The target here is a DUF4369 domain-containing protein from Bacteroides, and the chemical problem lies in how mixed its binding site is. Greasy and aromatic side chains (I85, Y87, I88, P90, M121, L135, Y138, F142, F162) sit among charged ones: acidic D82, D84, E105 and D131, and basic K39, K124, K139, R143 and R169. Several loops and a strand also offer backbone polar groups. A binder must therefore cover nonpolar surface while placing its charges and hydrogen bonds with care. The binder studied was a 71-residue miniprotein with three helices and a C-terminal tail; helix 3 and the tail supplied most of its starting contacts. The structures and rankings described below were both computed by a prediction model, and no binding was measured.

Target sequence: MRKLIYTFGMIVAMAMTACSNPREAVIDGEMTAEGWNGKNIELINSVTNEVISQTRIEDNEFEFRLVPDTPFIATLKIQSEDMDIPYILPVAVEMGRITVKAGMETLTTGTPLNTRLQQFMVRKSDLALPDTLSLEEYKKEFRAFIEQEIENNKDCPALVGFIKKAYLR

Starting binder sequence: MEELRRGLRRAKEQIVFLDDEEAKKKIEVLRKEVEKVIDDDDVDDEDKIKARQIMASIKQYLWFNIFFPIN

This is the structural model for those sequences.
Amino acid sequence: MRKLIYTFGMIVAMAMTACSNPREAVIDGEMTAEGWNGKNIELINSVTNEVISQTRIEDNEFEFRLVPDTPFIATLKIQSEDMDIPYILPVAVEMGRITVKAGMETLTTGTPLNTRLQQFMVRKSDLALPDTLSLEEYKKEFRAFIEQEIENNKDCPALVGFIKKAYLR
Amino acid sequence: MEELRRGLRRAKEQIVFLDDEEAKKKIEVLRKEVEKVIDDDDVDDEDKIKARQIMASIKQYLWFNIFFPIN
């Protein structure tokens, strides 16, 4: 007698596989505070400043789906007429599921380049330069940090391209 | 709240003429002012929501140290 258990297991596995694009980047976002619903959010290439896509925040959620040619750093940007300063959040775009918590609390998980981007941001935040530095002394020390980060990440063109664009002006 | 919005508007106007580090220092002062609004029990809920959104934007600006051109 044939057992139906094997047939059921195959159907479930085939359905799950057929529903996804393995090259796709999926950004699943959640706002961690109220007041964001109805606002527009843009996905912007951080290096070129090209708006790649945009959507609306609904139920404290947003989503982007794209197939990137190569991994790159993007900026999520929320701007509306009642915001004096736009909300920005750098995010790496690469194949896989990218989980974003945004708003007052932030966390991006799910892909290696996002982990690497966040580790850079933590190191930059932990760079505690004295408040007594002159502006020129501050710029010198900050530039030295950035140049060291570029060297330390030379194996990661997406991160280096972002660091140069954002911090070497 | 109106004073905070005026302060943010003035800071936006000045950022065009400052390098990134001077703009960062001005935004840090405004971060402290926004915190006072969030912690003030006399501020109504609608204004606190807006202050928290401003704080979220300021914290990202300071955290990433990325200054968009402000028109």
């Amino acid at each position: 007698m044939r057992k139906l258990i094997y047939t059921f297991g195959m159907i479930v596995a085939m359905a799950m596989t057929a529903c996804s694009n393995p090259r796709e980047a999926v950004i699943d976002g959640e706002m961690t505070a109220e007041g964001w619903n109805g606002k527009n959010i843009e996905l912007i290439n951080s290096v070129t400043n090209e708006v790649i896509s945009q959507t609306r925040i609904e139920d404290n959620e947003f989503e982007f789906r794209l197939v990137p040619d190569t991994p790159f750093i993007a900026t999520l940007k929320i701007q509306s007429e009642d915001m004096d300063i736009p909300y920005i959040l750098p995010v790496a775009v690469e194949m896989g599921r990218i989980t974003v918590k945004a708003g007052m609390e932030t966390l991006t998980t799910g892909t290696p380049l996002n982990t690497r981007l966040q580790q850079f941001m933590v190191r930059k935040s932990d760079l505690a330069l004295p408040d007594t530095l002159s502006l020129e002394e501050y710029k010198k020390e900050f530039r030295a940090f950035i140049e060291q980060e570029i060297e330390n990440n030379k194996d990661c063109p997406a991160l280096v391209g972002f660091i140069k664009k954002a911090y070497l002006r | 709240m109106e004073e905070l919005r005026r302060g943010l508007r003035r800071a936006k106007e000045q950022i065009v003429f400052l390098d990134d580090e001077e703009a960062k220092k001005k935004i840090e002062v405004l971060r402290k002012e926004v915190e006072k609004v969030i912690d003030d029990d006399d501020v109504d809920d609608e204004d606190k929501i807006k202050a928290r959104q401003i704080m979220a934007s300021i914290k990202q600006y300071l955290w990433f140290n990325i200054f968009f051109p402000i028109n």

The first step made two changes, F to Y at position 17 in helix 1 and F to G at position 67 in the tail. The pair ranked far higher than the start and became the running best. Neither phenylalanine had held a steady contact with the target. In the new pose, the Y17 side chain hydrogen-bonded to the backbone of the target's L133 and packed against L135 and Y138, while the backbone of G67 hydrogen-bonded to Y138. Tyrosine's added hydroxyl probably suited this partly polar patch, but the two changes cannot be separated, and the whole pose shifted.

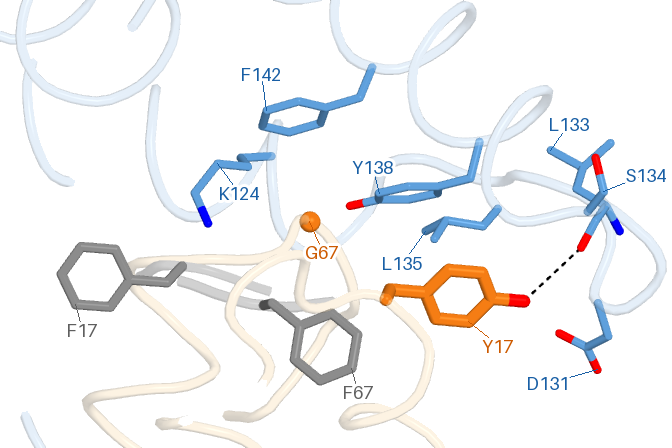
Close-up of F to Y at position 17 and F to G at position 67, with the old side chains gray, the new ones orange and the target's residues, including L133, L135 and Y138, blue. In every panel, a dashed line is a polar contact in that particular model; the text goes by what most predictions agree on, which may be fewer bonds.

The next step combined S to T at position 57 with F to Y at position 64, both in helix 3. It ranked far lower, so the running best stood. T57 still packed on the target's I85, as S57 had. Y64 kept P90 and its backbone hydrogen bond to Y167, but exchanged I88 and F162 for L89 and M121. Elsewhere, the binder's D19 lost its salt bridge with the target's K139. This step alone could not show which change mattered.

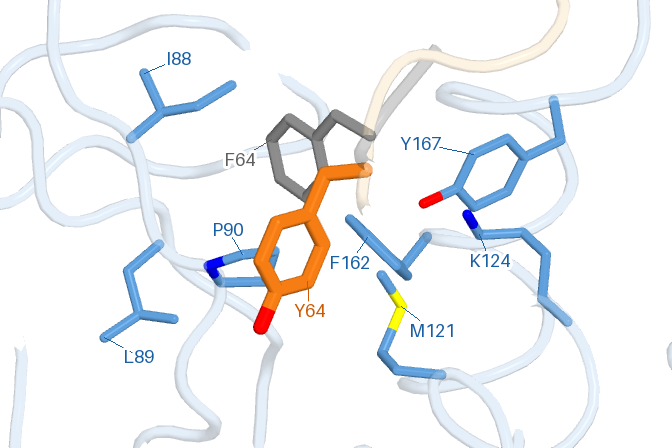
Close-up of F to Y at position 64, near the target's I88, P90, M121 and F162.

Three changes followed: K to A at position 26 in helix 2, and Q to M at position 53 and F to H at position 64 in helix 3. Together they ranked far lower and were dropped. A26 lost the contact that K26 had made with the target's I85. M53 packed on G35, W36 and K39 but gave up the side-chain hydrogen bond of Q53 to the backbone of G35. H64 kept every listed contact of F64. The loss may therefore have come more from positions 26 and 53, though the contacts cannot settle it.

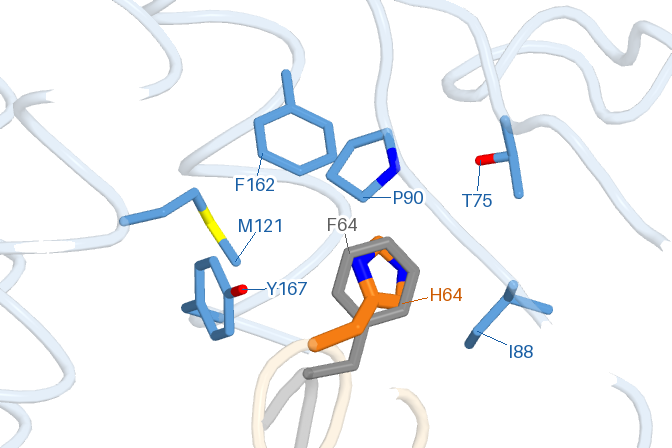
Close-up of F to H at position 64, near the target's I88, P90, F162 and Y167.

S to T at position 57 was then tried alone. It ranked far lower, and the running best was unchanged. T57 packed on the target's Y87 rather than I85, and the pose shifted: Y17 lost Y138 and K26 lost I85, although the binder's R5 gained a salt bridge with D84. Threonine is bulkier than serine, and the extra size was probably hard to accommodate here.

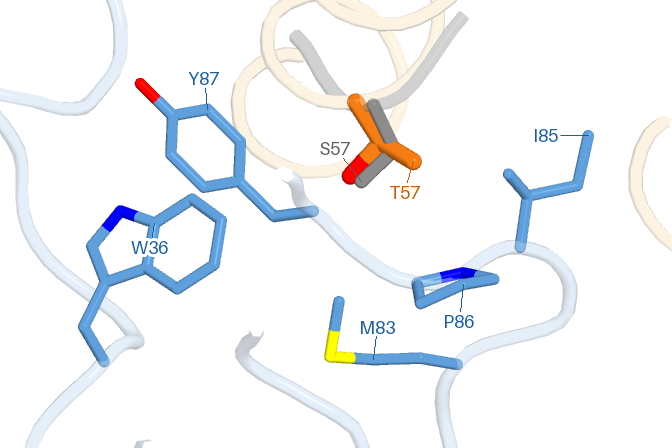
Close-up of S to T at position 57, near the target's I85, P86 and Y87.

Another step joined A to V at position 11 and Y to F at position 17, both in helix 1, with G to I at position 67 in the tail. This group ranked far lower and was not kept. Position 11 touched nothing on the target before or after. F17 lost all the contacts of Y17, and I67 packed on the target's F142 in place of the backbone hydrogen bond from G67 to Y138. The shifted pose leaves the three changes tangled together.

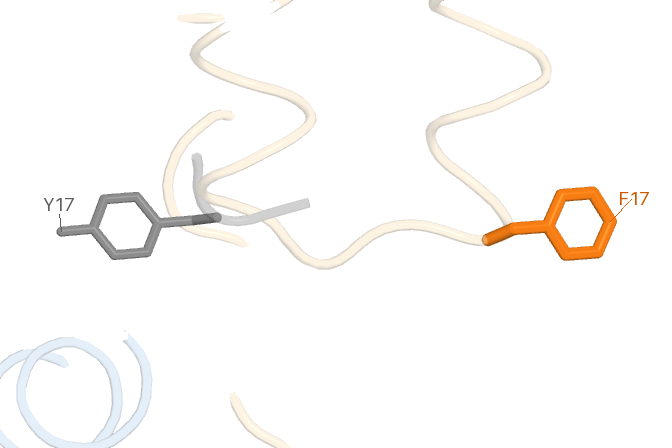
Close-up of Y to F at position 17, where no target residue is close enough to be drawn.

R to Q at position 52 and K to N at position 59, both in helix 3, came next. The pair ranked far lower, leaving the running best in place. Position 52 only grazed the target's M104 in either form. K59, by contrast, had hydrogen-bonded through its side chain to the backbone of M104, and N59 made no steady contact. Asparagine is shorter than lysine, which may be why it lost this bond.

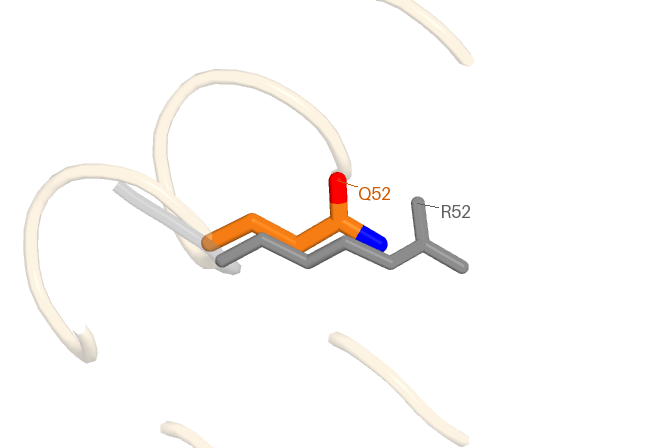
Close-up of R to Q at position 52, where no target residue is close enough to be drawn.

The following step changed E to R at position 13 in helix 1. It ranked higher and became the running best. E13 had made no steady contact, and R13 made only slight ones with the target's L129 and D131. Exchanging a negative charge for a positive one near acidic D131 is a plausible benefit. Y17 also gained packing on A128, although D19 lost its salt bridge with K139.

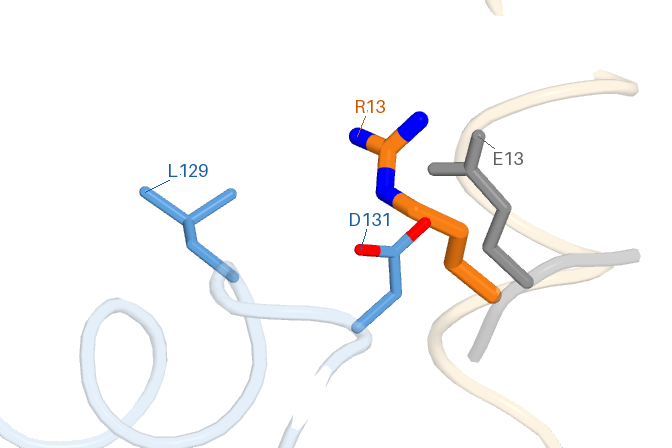
Close-up of E to R at position 13, near the target's L129 and D131.

I to S at position 66, at the start of the tail, ranked lower and was set aside. S66 kept the backbone hydrogen bond to the target's K124 and the packing on S125, and its side chain even added a hydrogen bond to K124. Yet the pose shifted, and Y17 lost both A128 and Y138. The likely cost was the replacement of a greasy side chain with a small polar one, which the added bond did not offset.

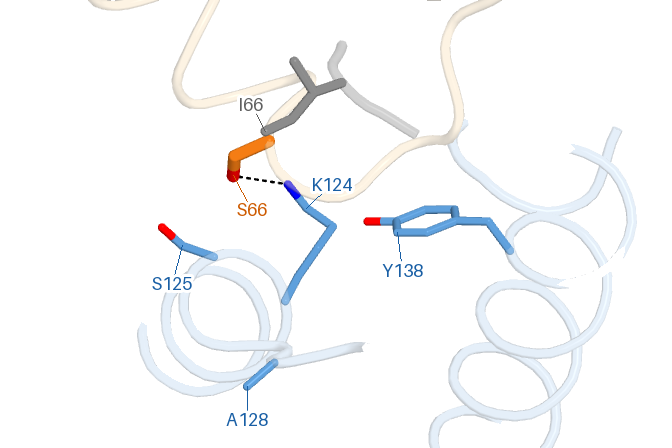
Close-up of I to S at position 66, near the target's K124 and S125.

Y to F at position 17 and I to L at position 70, in the tail, were then made together. The result ranked level with the running best, which was retained. F17 lost the hydrogen bond to the backbone of the target's L133 but packed on A128, L135 and Y138. L70 kept R143, L168 and the backbone pairing with Y167, losing only I146. Both replacements stayed nonpolar, in keeping with the small effect.

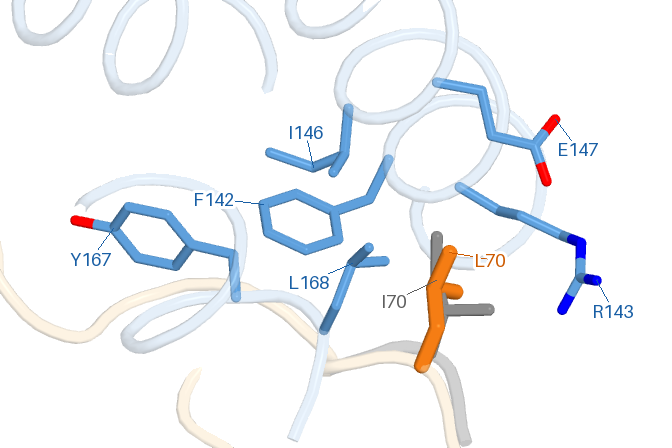
Close-up of I to L at position 70, near the target's R143, I146, Y167 and L168.

A further step changed Q to Y at position 60 and N to E at position 65, in helix 3, and N to E at position 71, the last residue. It ranked far lower and was rejected. Y60 gained contacts, packing on the target's Y87, I88, L89 and T106 and hydrogen-bonding to T106, so lost contact at that position does not explain the fall. N71 had packed on R169 and hydrogen-bonded to its backbone, whereas E71 merely grazed S125. That loss may have contributed.

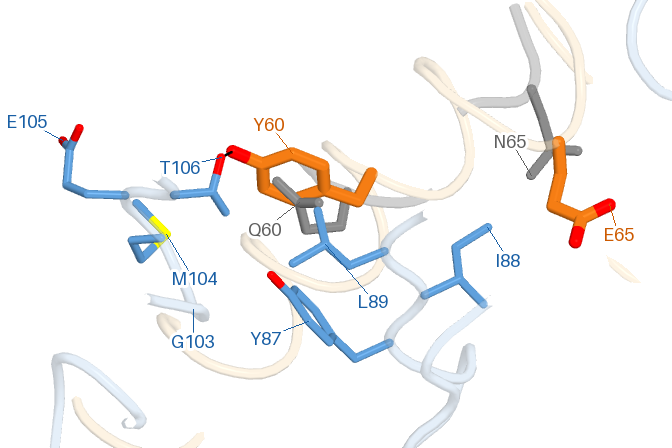
Close-up of Q to Y at position 60 and N to E at position 65, near the target's Y87, I88, L89 and T106.

Next came L to E at position 30 in helix 2, N to R at position 65 in helix 3 and G to V at position 67 in the tail. The group ranked lower, and the running best held. L30 had packed on the target's M83 and I85. E30 hydrogen-bonded to the backbone of D84 and I85, but it also set a negative charge close to acidic D84, a probable penalty. R65 made only slight contact, and V67 packed on F142, so the blame cannot be assigned with certainty.

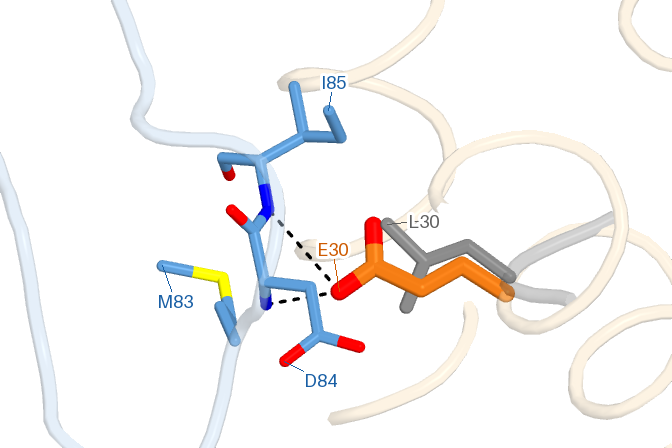
Close-up of L to E at position 30, near the target's M83, D84 and I85.

Three changes were then combined: W to R at position 63 and F to Y at position 64 in helix 3, and I to F at position 70 in the tail. The combination ranked higher and became the running best. R63 gave up packing on the target's P90 but kept M121 and gained a hydrogen bond to T106. Y64 still packed on I88, P90 and F162. F70 added packing on E147 and a backbone hydrogen bond to R169. The larger aromatic surface at position 70 may have helped, but no single change can take the credit.

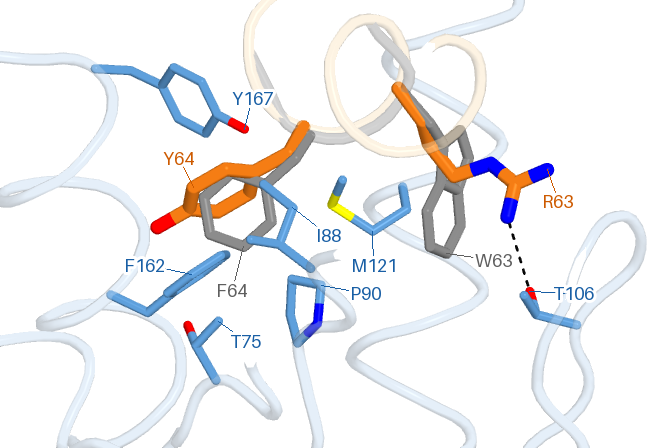
Close-up of F to Y at position 64 and W to R at position 63, near the target's I88, P90, T106, M121 and F162.

K to A at position 26 in helix 2 was now tested alone. It ranked far lower and was discarded. K26 had hydrogen-bonded through its side chain to the backbone of the target's D84 and packed on I85; A26 did neither. The pose shifted, and R5 and R9 of the binder formed salt bridges with D84 instead. Alanine has neither the charge nor the length of lysine, which probably explains much of the loss.

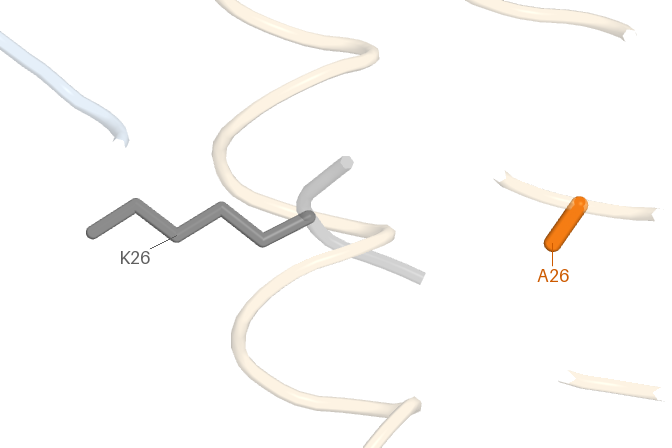
Close-up of K to A at position 26, where no target residue is close enough to be drawn.

M to I at position 55 in helix 3 was paired with P to G at position 69 in the tail. The pair ranked far lower, and the running best remained. M55 had packed on the target's M104, and P69 on Y167 and R169; both replacements lost their contacts. Smaller side chains probably left nonpolar surface uncovered, though the share of each change is unknown.

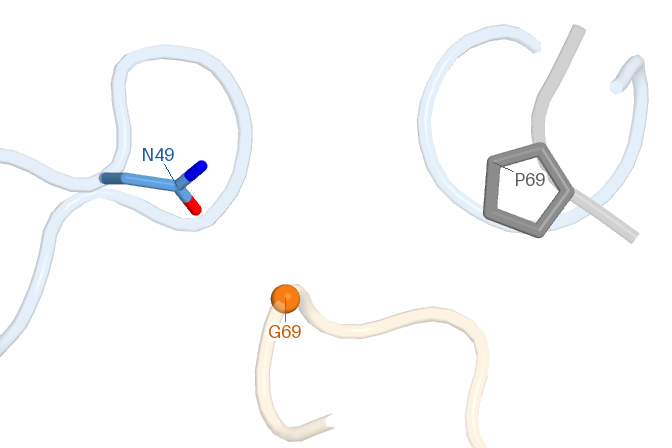
Close-up of P to G at position 69, with the target's N49 drawn.

F to S at position 68 in the tail ranked far lower and was not carried forward. F68 had packed on the target's L135, Y138 and K139, and S68 touched none of them. Y17 also lost A128 and Y138 as the pose moved. A small polar side chain could not replace the aromatic surface, the most likely reason for the drop.

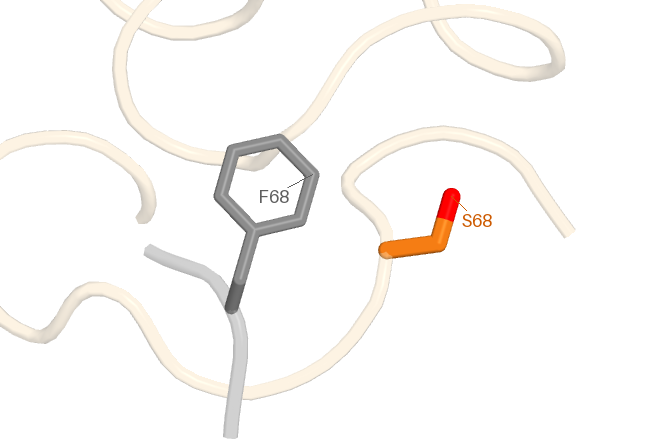
Close-up of F to S at position 68, where no target residue is close enough to be drawn.

One step brought together L to F at position 4 and Q to S at position 14 in helix 1 with Q to M at position 53 in helix 3. It ranked far lower and was dropped. F4 packed on the target's M104, which L4 had only grazed, while S14 lost a slight contact with S125. M53 again packed on G35, W36 and K39 without the hydrogen bond of Q53 to the backbone of G35. Losing that bond may have hurt, but the changes were not separated.

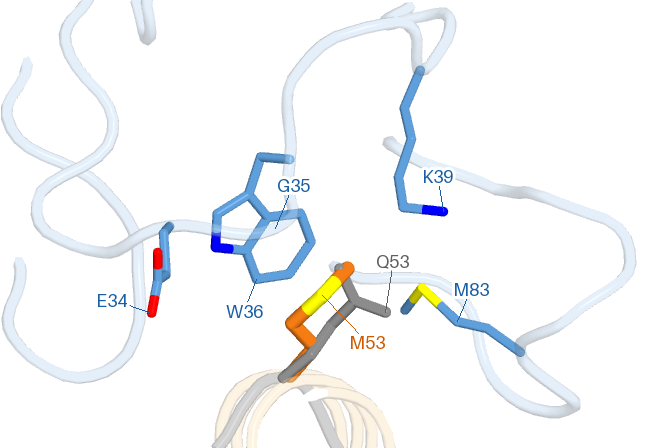
Close-up of Q to M at position 53, near the target's G35, W36 and K39.

D to Q at position 19, in the loop after helix 1, ranked far lower, so the running best stood. Both side chains only grazed the target's R169, and the direct contacts do not explain so large a fall. Loss of a negative charge near basic R169 is one possible factor. The pose also shifted, and K26 lost both D84 and I85.

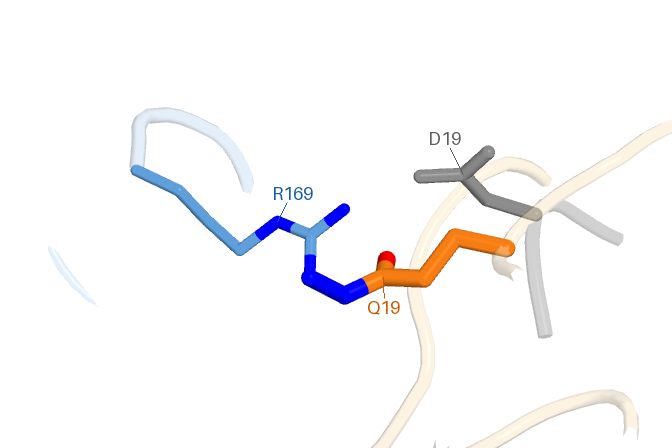
Close-up of D to Q at position 19, near the target's R169.

S to T at position 57 was tried once more, now on the newer running best. It again ranked far lower and was not kept. T57 touched more of the target than S57 had, packing on I85, P86 and Y87, but Y17 lost A128 and Y138, and K26 lost its hydrogen bond to the backbone of D84. The added bulk again seems the likeliest cause.

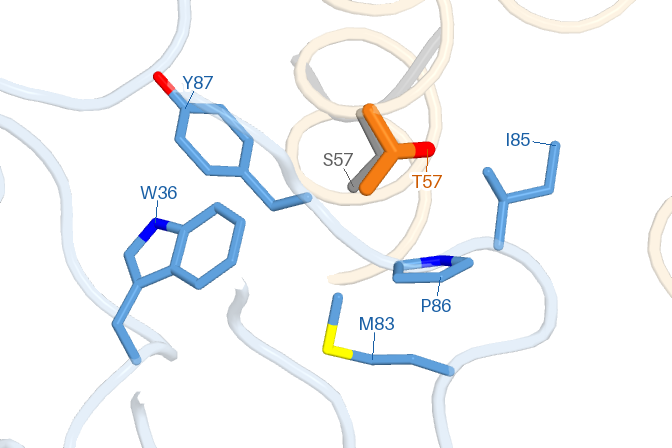
Close-up of S to T at position 57, near the target's I85, P86 and Y87.

The best design overall was therefore the one carrying R13, Y17, R63, Y64, G67 and F70, which ranked far higher than the start.

Final binder sequence: MEELRRGLRRAKRQIVYLDDEEAKKKIEVLRKEVEKVIDDDDVDDEDKIKARQIMASIKQYLRYNIGFPFN

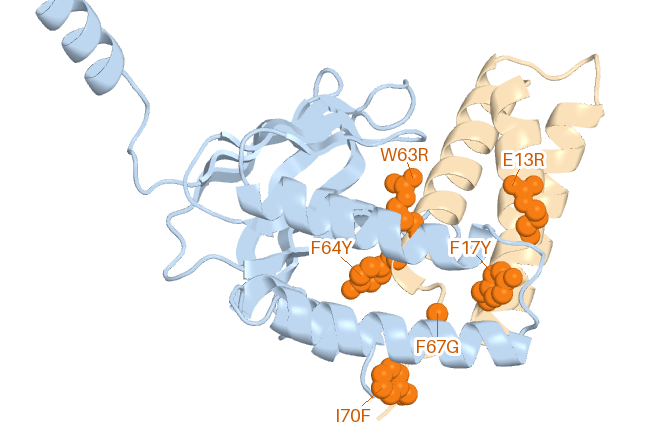
The whole final complex, with the target pale blue, the binder pale orange and the side chains that differ from the start shown as orange spheres.

Taken together, the predictions favored a binder that covers this target's nonpolar surface with helix 3 and an aromatic tail, and meets its loops with well-placed polar groups. The clearest lessons came from changes made alone. Position 26 needed a lysine to reach the backbone of D84 and pack on I85. Position 57 needed a small serine, since threonine ranked far lower on two different backgrounds. Position 68 called for a large aromatic against L135, Y138 and K139, and position 66 for a greasy side chain. Position 19 favored aspartate, for reasons the contacts leave open, and position 13 favored arginine over glutamate near D131.

Other lessons are less certain because changes came together. An aromatic suited position 17, where phenylalanine held level in one pairing. Position 70 accepted isoleucine, leucine or phenylalanine, all nonpolar. Tyrosine at position 64 appeared in both a higher-ranked and a lower-ranked group, so its own effect is unclear. Glutamine at 53, methionine at 55, lysine at 59, glycine at 67 and proline at 69 are best kept, as every group that replaced them from the running best ranked lower. The main things to avoid are extra bulk at position 57, the loss of aromatic surface at position 68 and, more tentatively, an acidic side chain at position 30 beside D84. New contacts alone were a poor guide: several changes gained them and still ranked lower.